The target is a MerR-type helix-turn-helix (HTH) domain protein from Lactobacillaceae, and the sequence shown may be just one domain of it.

Target sequence: MNTSSYTIRYYEKEGLLKPNKENGQRIYDDHDVLWFQFLQHLKGAGLSLFEMKQYVDWRSQGDCTIEQRQNLLKTKRNELEEQIRLQQEHLQIVTDKIDFYDAQKNHTVTTDFETFRKQQHAD

Starting design, an 86-residue minibinder: SEFDRLYDIYVEKMNDIIEEGENPEEKRRNLENYAKDLRRELEAELEILVKEAEDGSAEAIAELREFVNFMDRIEDVIDEMLAELE

Predicted complex (target, then binder):
Amino acid sequence: MNTSSYTIRYYEKEGLLKPNKENGQRIYDDHDVLWFQFLQHLKGAGLSLFEMKQYVDWRSQGDCTIEQRQNLLKTKRNELEEQIRLQQEHLQIVTDKIDFYDAQKNHTVTTDFETFRKQQHAD
Amino acid sequence: SEFDRLYDIYVEKMNDIIEEGENPEEKRRNLENYAKDLRRELEAELEILVKEAEDGSAEAIAELREFVNFMDRIEDVIDEMLAELE
Repeated sequence: MNTSSYTIRYYEKEGLLKPNKENGQRIYDDHDVLWFQFLQHLKGAGLSLFEMKQYVDWRSQGDCTIEQRQNLLKTKRNELEEQIRLQQEHLQIVTDKIDFYDAQKNHTVTTDFETFRKQQHAD
Repeated sequence: SEFDRLYDIYVEKMNDIIEEGENPEEKRRNLENYAKDLRRELEAELEILVKEAEDGSAEAIAELREFVNFMDRIEDVIDEMLAELE
């Protein structure tokens, strides 16, 4: 399975979601769908299946586990923030290289790329 | 419903795929191969519907609900057909 969505049936099989049954058939209601969407966000935030199971188990214990649940999410938030920062750095380098080629096509630069970058960000 | 009709269409296609096989092992392999492709298509549609439901609109949530129930019925019938072919 790649980084795309897990199915709602996968979450049910793993014990993270429990639909009602009618005549032996699982029936997912709006509450189940909203919970499914939340689980998809936890997966996207980088929780492993094991961590999602821990989160659900903590949640079932009620308010006494709020701090544990929050700390897990804080860790994942920090990891996401670092990933965003790194991607922003990559985007900046690509953007600077595009600008460098524009300057070369317009004959407005005679330096190498690294010197050009320093001049662009000297403010 | 729309998904009831679509379910019937997929069940008919799966039966046709099975009937193309000359022995139980070939029938099972044909169904497994078709099921892989079908899952890929349904999972792609799932991603679209999940994204469309992110703003919480009741219509988008209802569509997603109908689709996930449909997906589950498809998986159940695949499991039943594979069990019959063992």

The site on the target combined helical residues (T7 to R9, D30, V33, L34, F36, Q37, Q40 and H41) with the loops T3 to Y6 and Q25 to D29. The binder faced it with helices 2 and 3. All structures and effects on binding here were computed, not measured. Each round made substitutions in the binder's parent sequence, the best design up to that point, and was compared with it.

## Round 1

E2L + F3Y + D72S ranked far lower than the starting design, and no reliable binding mode emerged. Binder E2 and F3, in helix 1, had made no lasting contact with the target. D72, in helix 3, had formed salt bridges with target R9 and R26 and rested against Y28. Serine cannot supply that charge, making D72S the likeliest culprit, though it was not tested alone.

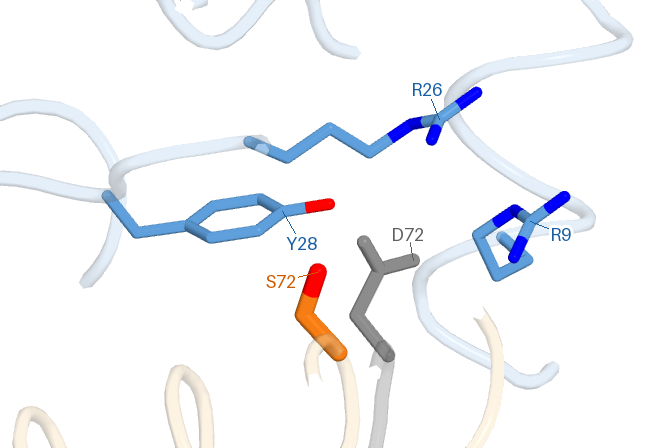
D72S beside target R9, R26 and Y28, with the old side chain in gray, the new one in orange and target residues in blue. Here and below, any dashes link polar atoms that lie close in one sampled model; the text goes by what most predictions agree on, which may be fewer bonds.

## Round 2

I61Y + R73L was predicted to be severely damaging, leaving the complex without a dependable model. In helix 3, binder I61 had only grazed target D30, V33, L34 and Q37, while R73 lay against Q25. A bulky tyrosine may have crowded the target helix, or leucine may have suited the polar Q25 poorly.

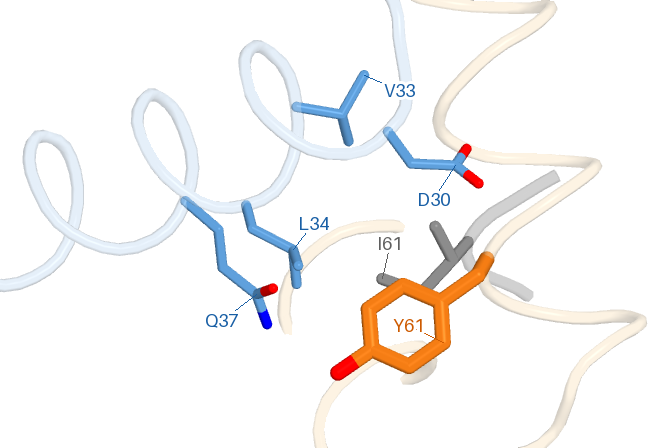
I61Y with target D30, V33, L34 and Q37.

## Round 3

With I61L + D72N, the design ranked much lower, and its position on the target was uncertain. Leucine was a modest change at the lightly engaged binder position 61. Asparagine keeps roughly the shape of aspartate but is neutral, so losing the salt bridges to target R9 and R26 seemed the more probable cause.

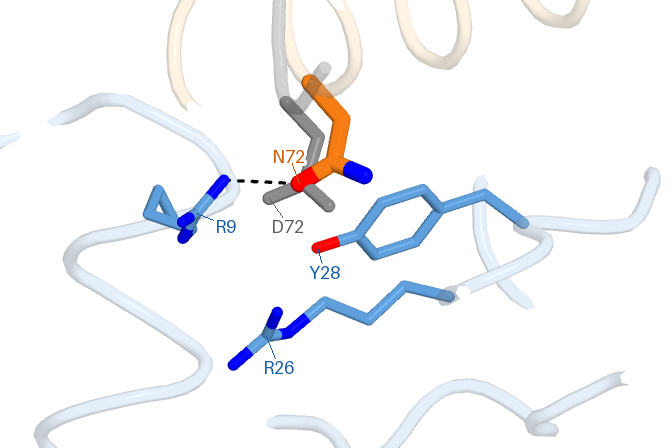
D72N with target R9, R26 and Y28.

## Round 4

E54H + N69Y was predicted to destabilize the complex greatly, and gave no trustworthy docking geometry. Binder E54, in helix 2, had merely brushed target Q37 and H41. N69, in helix 3, had sat against target Y28 and hydrogen-bonded to its backbone. A much longer tyrosine would probably struggle to reproduce that close polar contact.

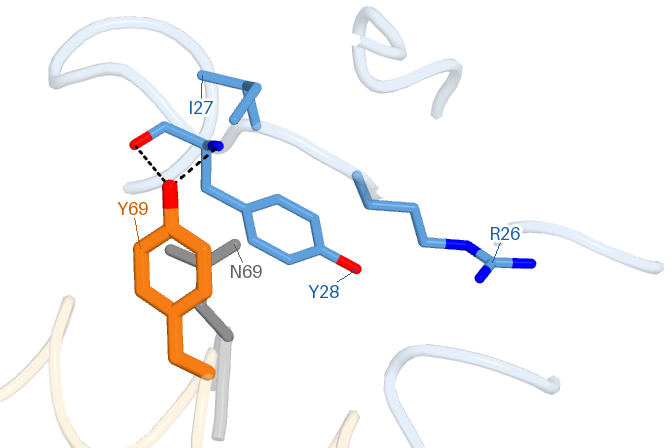
N69Y with target R26, I27 and Y28.

## Round 5

R39Y + M71A ranked higher and became the parent sequence. In helix 2, binder R39 had lacked a persistent partner, whereas tyrosine lightly touched target T3, S4 and Y6. In helix 3, alanine gave up the faint contact of M71 with target T7.

Elsewhere, binder E43 gained a hydrogen bond to the backbone of target T7, V50 gained a backbone hydrogen bond to Q37, and V68 reached V33. The pair may have let the helices settle better onto the site, but neither substitution could be credited separately.

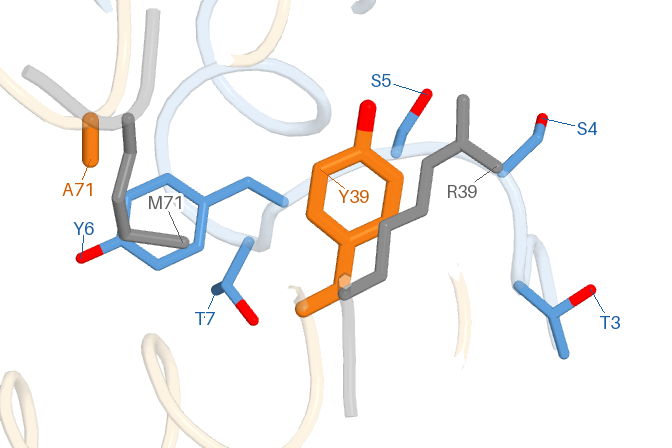
R39Y + M71A with target T3, S4, S5, Y6 and T7.

## Round 6

E43R + R65K was predicted to be highly damaging, and the binder could not be placed with confidence. Binder E43 had touched target Y6 and T7 and bonded to the T7 backbone, where arginine brought extra length and the opposite charge. Binder R65 had lain along target D29, D30 and V33, forming a salt bridge with D30. Lysine kept the charge but lacked the broad guanidinium group, so either change could have mattered.

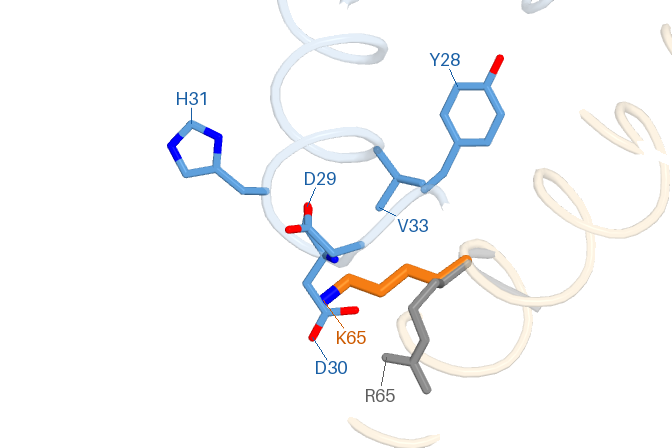
R65K, overlaid on the parent's pose, with target Y28, D29, D30, H31 and V33.

## Round 7

E54F + D72N + E75K fell far below the parent sequence in the ranking, with no credible bound arrangement. Binder E54 had been peripheral, but D72 had paired with target R9 and R26, and E75, in helix 3, had touched R9 and paired with K13. Removing both acids and adding a lysine probably set up repulsion with this basic patch.

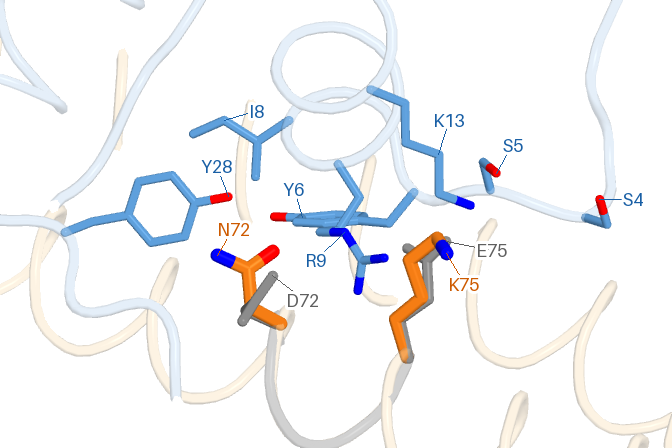
D72N + E75K, overlaid on the parent's pose, with target S4, S5, Y6, I8, R9, K13 and Y28.

## Round 8

Y39N + L42I + V50Y, all in helix 2, was predicted to destabilize the complex. Binder N39 lost the tyrosine's light contacts, and position 42 stayed clear of the target. Y50 still met target F36, but traded the backbone hydrogen bond to Q37 for a bond to the backbone of Y6.

Binder E43 also lost its bond to target T7, L46 left F36, and V68 left V33. This largely undid the gains of round 5, perhaps because the larger residue at 50 shifted the binder.

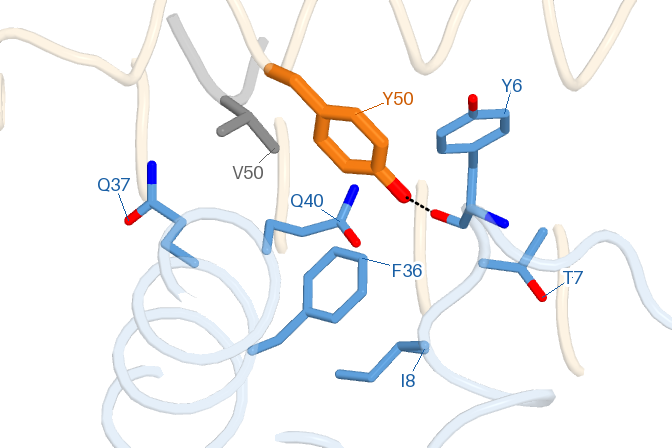
V50Y with target Y6, T7, I8, F36, Q37 and Q40.

## Round 9

D16A + E19A was predicted to be tolerated, ranking about level with the parent sequence, which was retained. Both binder positions lay in helix 1 and made no regular target contact before or after. The hydrogen bond from binder E43 to the target T7 backbone disappeared without an evident cost.

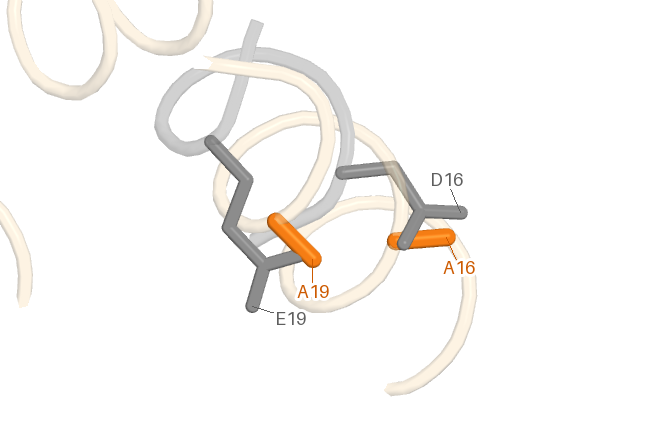
D16A + E19A, with no target residue near enough to draw.

## Round 10

For D72E + D76L, the ranking was far lower and the binding mode unresolved. Binder D72 and D76, a turn apart on helix 3, had both formed salt bridges with target R9 and R26. Leucine removed one charge, and glutamate moved the other outward by a methylene group, plausibly disrupting the shared network.

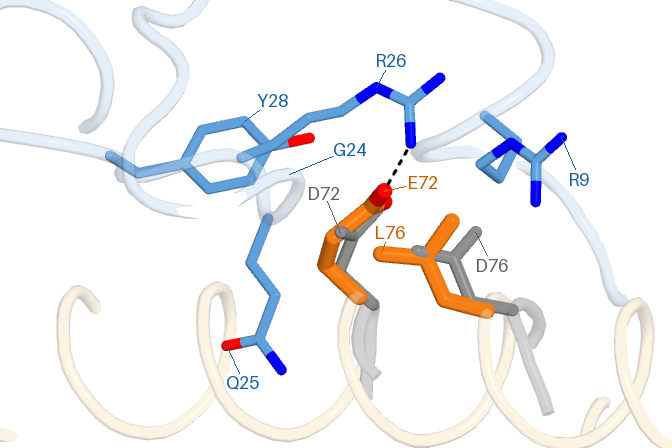
D72E + D76L with target R9, G24, Q25, R26 and Y28.

## Round 11

K36I + E43Y + L64V was predicted to be very damaging, and no reliable complex was obtained. Binder K36, in helix 2, had only skimmed target T3. Tyrosine may have been too large for the place E43 held beside target Y6 and T7. In helix 3, valine offered less reach toward target V33 than L64, and it also favors helices less.

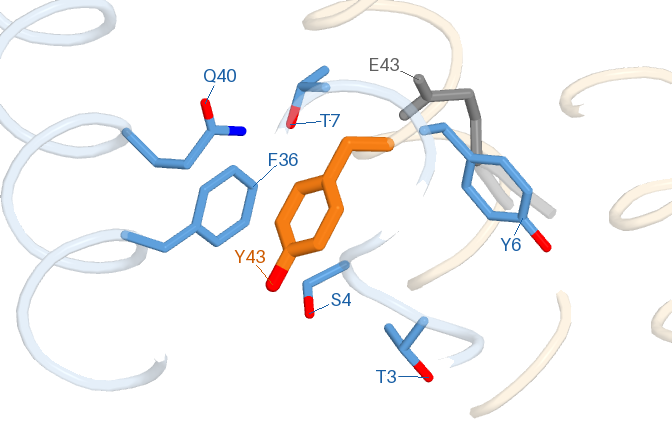
E43Y with target T3, S4, Y6, T7, F36 and Q40.

## Round 12

L64R + V68I + D79E ranked much lower, without a well-defined placement. Binder L64 had covered target V33, and V68 had nestled among I8, Y28 and V33, while D79 was only marginally near R9 and K13. Putting a charged arginine on this hydrophobic patch was the most obvious liability, although the extra bulk at 68 may have contributed.

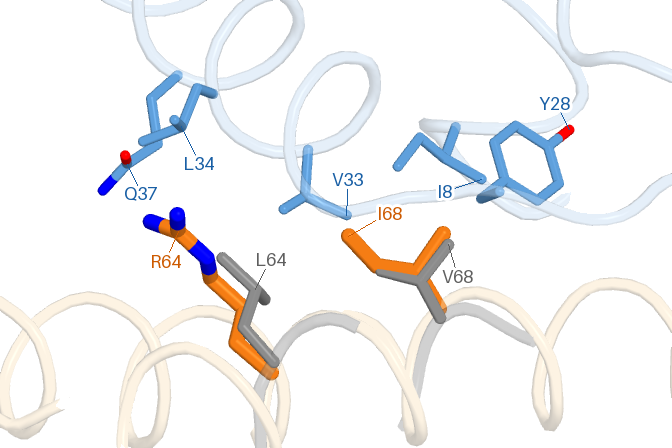
L64R + V68I, overlaid on the parent's pose, with target I8, Y28, V33, L34 and Q37.

## Round 13

E43D + D72S + D79E was predicted to destabilize the complex. Binder S72 kept the contact with target Y28 but lost the salt bridges to R9 and R26. Meanwhile, the shorter D43 lay against target S5 and Y6 and bonded to the backbone of Y6 and T7, and E79 formed a salt bridge with R9. Those gains apparently did not make up for the loss at 72.

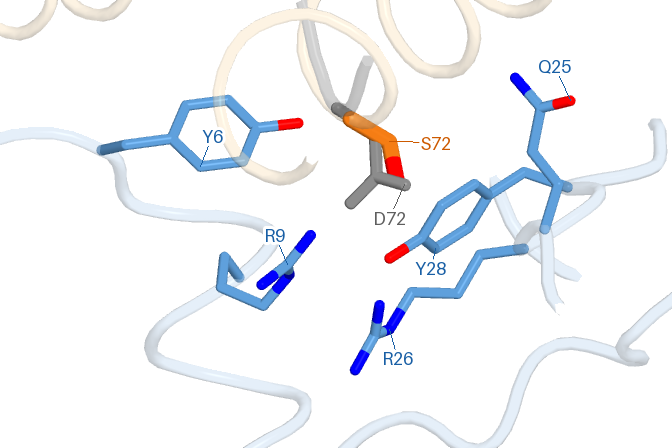
D72S with target Y6, R9, Q25, R26 and Y28.

## Round 14

A large drop in rank followed L42M + N69E + D72E, and the model gave no dependable orientation. Binder L42 had not engaged the target. The other substitutions lengthened side chains that had fitted against target Y28. Glutamate at 69 also lacked the amide donor that may have served the Y28 backbone, and at 72 it may have misaligned the charge with R9 and R26.

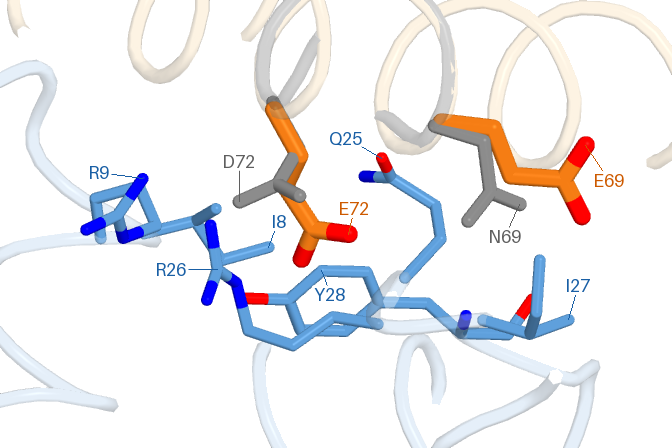
N69E + D72E, overlaid on the parent's pose, with target I8, R9, Q25, R26, I27 and Y28.

## Round 15

Y39R + R65Q ranked lower. The restored binder R39 only brushed target T3 to Y6. Q65 still lay along target D29, D30 and V33, but had a hydrogen bond to the Y28 backbone in place of the D30 salt bridge. Binder D72 gained a backbone hydrogen bond to target R9, while I61 lost contact with D30 and E75 with R9. The missing charge pair was a plausible cause, though the reversion at 39 could have shared responsibility.

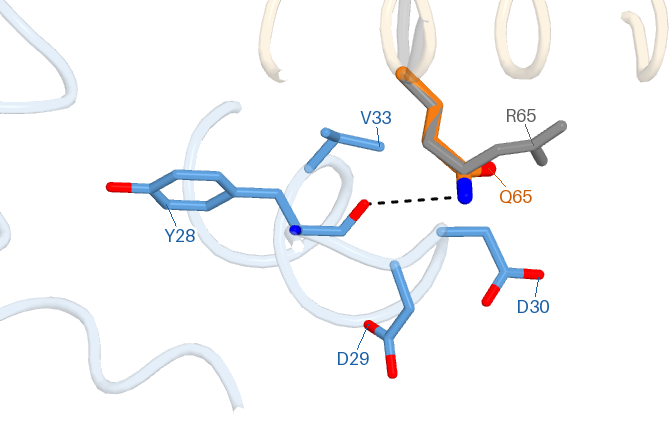
R65Q with target Y28, D29, D30 and V33.

## Round 16

R65F + D72M was predicted to be strongly destabilizing, and no convincing bound structure resulted. Binder R65 had paired with target D30, and D72 with R9 and R26. Hydrophobic replacements could form none of these salt bridges and would probably have left charged target groups poorly satisfied.

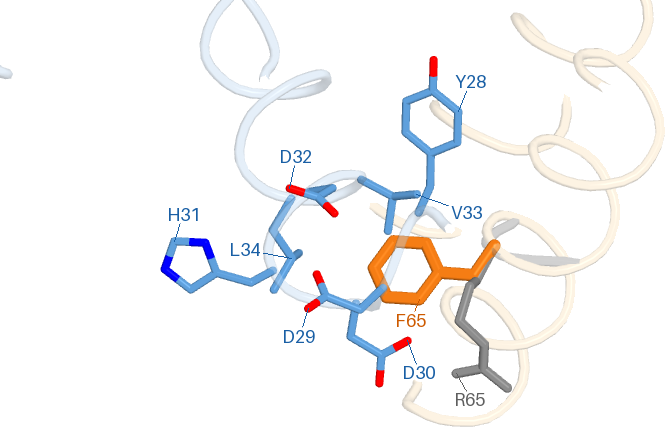
R65F, overlaid on the parent's pose, with target Y28, D29, D30, H31, D32, V33 and L34.

## Round 17

I61F + V68L + D72N was predicted to be damaging. Binder F61 extended its contacts from target D30 and L34 to V33 and Q37, and L68 added F36. N72 made a backbone hydrogen bond to R26 but lost its salt bridges, and binder E75 paired with R9 and R26 instead.

Binder V50 also came away from target F36 and Q37, and R65 from D29. The larger side chains may thus have gained local contact at the expense of the overall fit.

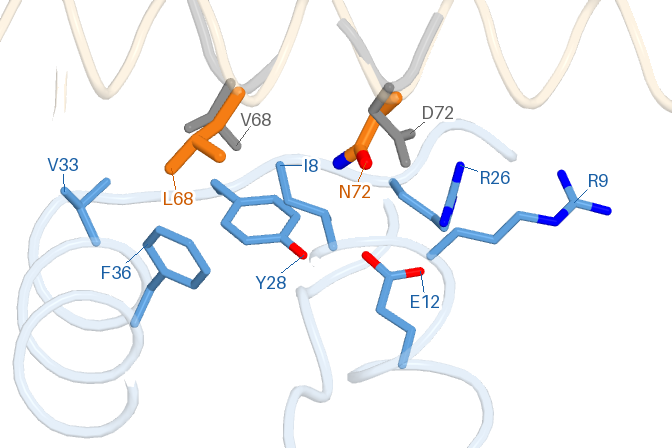
V68L + D72N with target I8, R9, E12, R26, Y28, V33 and F36.

## Round 18

E43N + E47M + E75A was predicted to be advantageous and was carried forward. Binder N43 stayed against target Y6 and hydrogen-bonded to the backbone of S5 and T7, as well as to the T7 side chain. A short amide that both donates and accepts hydrogen bonds plausibly suited this loop edge, though its contribution was not isolated.

Binder M47, in helix 2, lightly touched target Q40, where E47 had no stable contact. A75 gave up the K13 salt bridge and only grazed R9, while binder Y39 settled against target Y6.

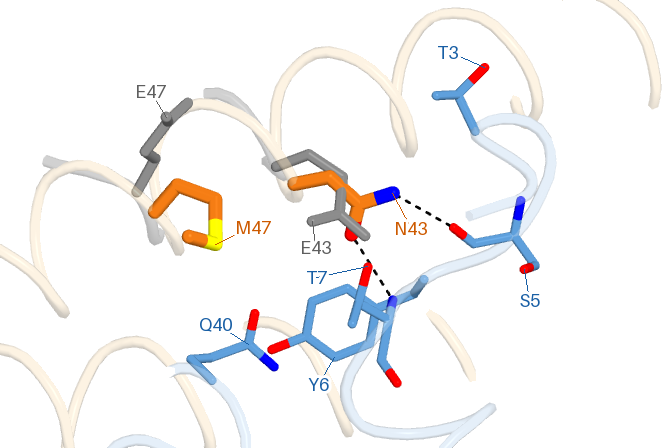
E43N + E47M with target T3, S5, Y6, T7 and Q40.

## What the predictions favor

The best design carried R39Y + E43N + E47M + M71A + E75A. It ranked far higher than the start and had a confidently modelled interface.

Final sequence: SEFDRLYDIYVEKMNDIIEEGENPEEKRRNLENYAKDLYRELNAELMILVKEAEDGSAEAIAELREFVNFADRIADVIDEMLAELE

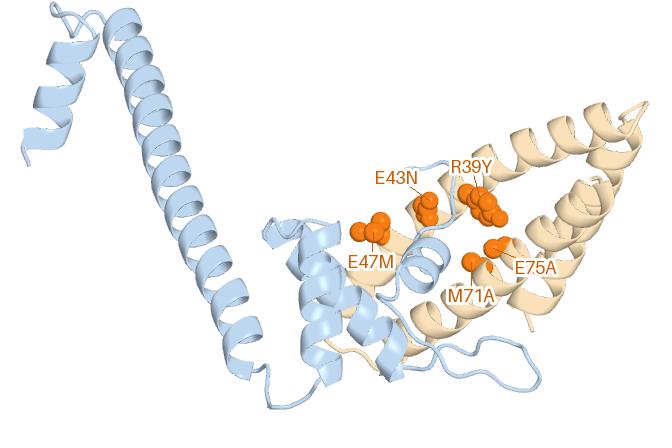
The whole final complex, with the target in pale blue, the binder in pale orange and side chains that differ from the start as orange spheres.

Because substitutions always came in groups, preferences at single positions remain inferences. The predictions favored aspartates at binder 72 and 76 facing target R9 and R26, supported by D79 near R9. Every variant that replaced D72 ranked lower, even with glutamate. They also favored arginine at binder 65 for target D30 and asparagine at 69 for the Y28 backbone.

The hydrophobic part of the interface paired binder L46, V50, I61, L64 and V68 with target I8, Y28, V33, L34 and F36, and these medium-sized aliphatic side chains were never improved upon. At target S5 to T7, the predictions favored a short hydrogen-bonding residue, binder N43, with Y39, L42 and a small A71 around target Y6.

The changes to avoid, according to the models, were neutralizing binder 65, 72 or 76, placing positive charge near the target's basic patch or on its hydrophobic one, and adding bulk at binder 43, 50, 61, 68 or 69. The acids at binder 16, 19 and 75 appeared dispensable.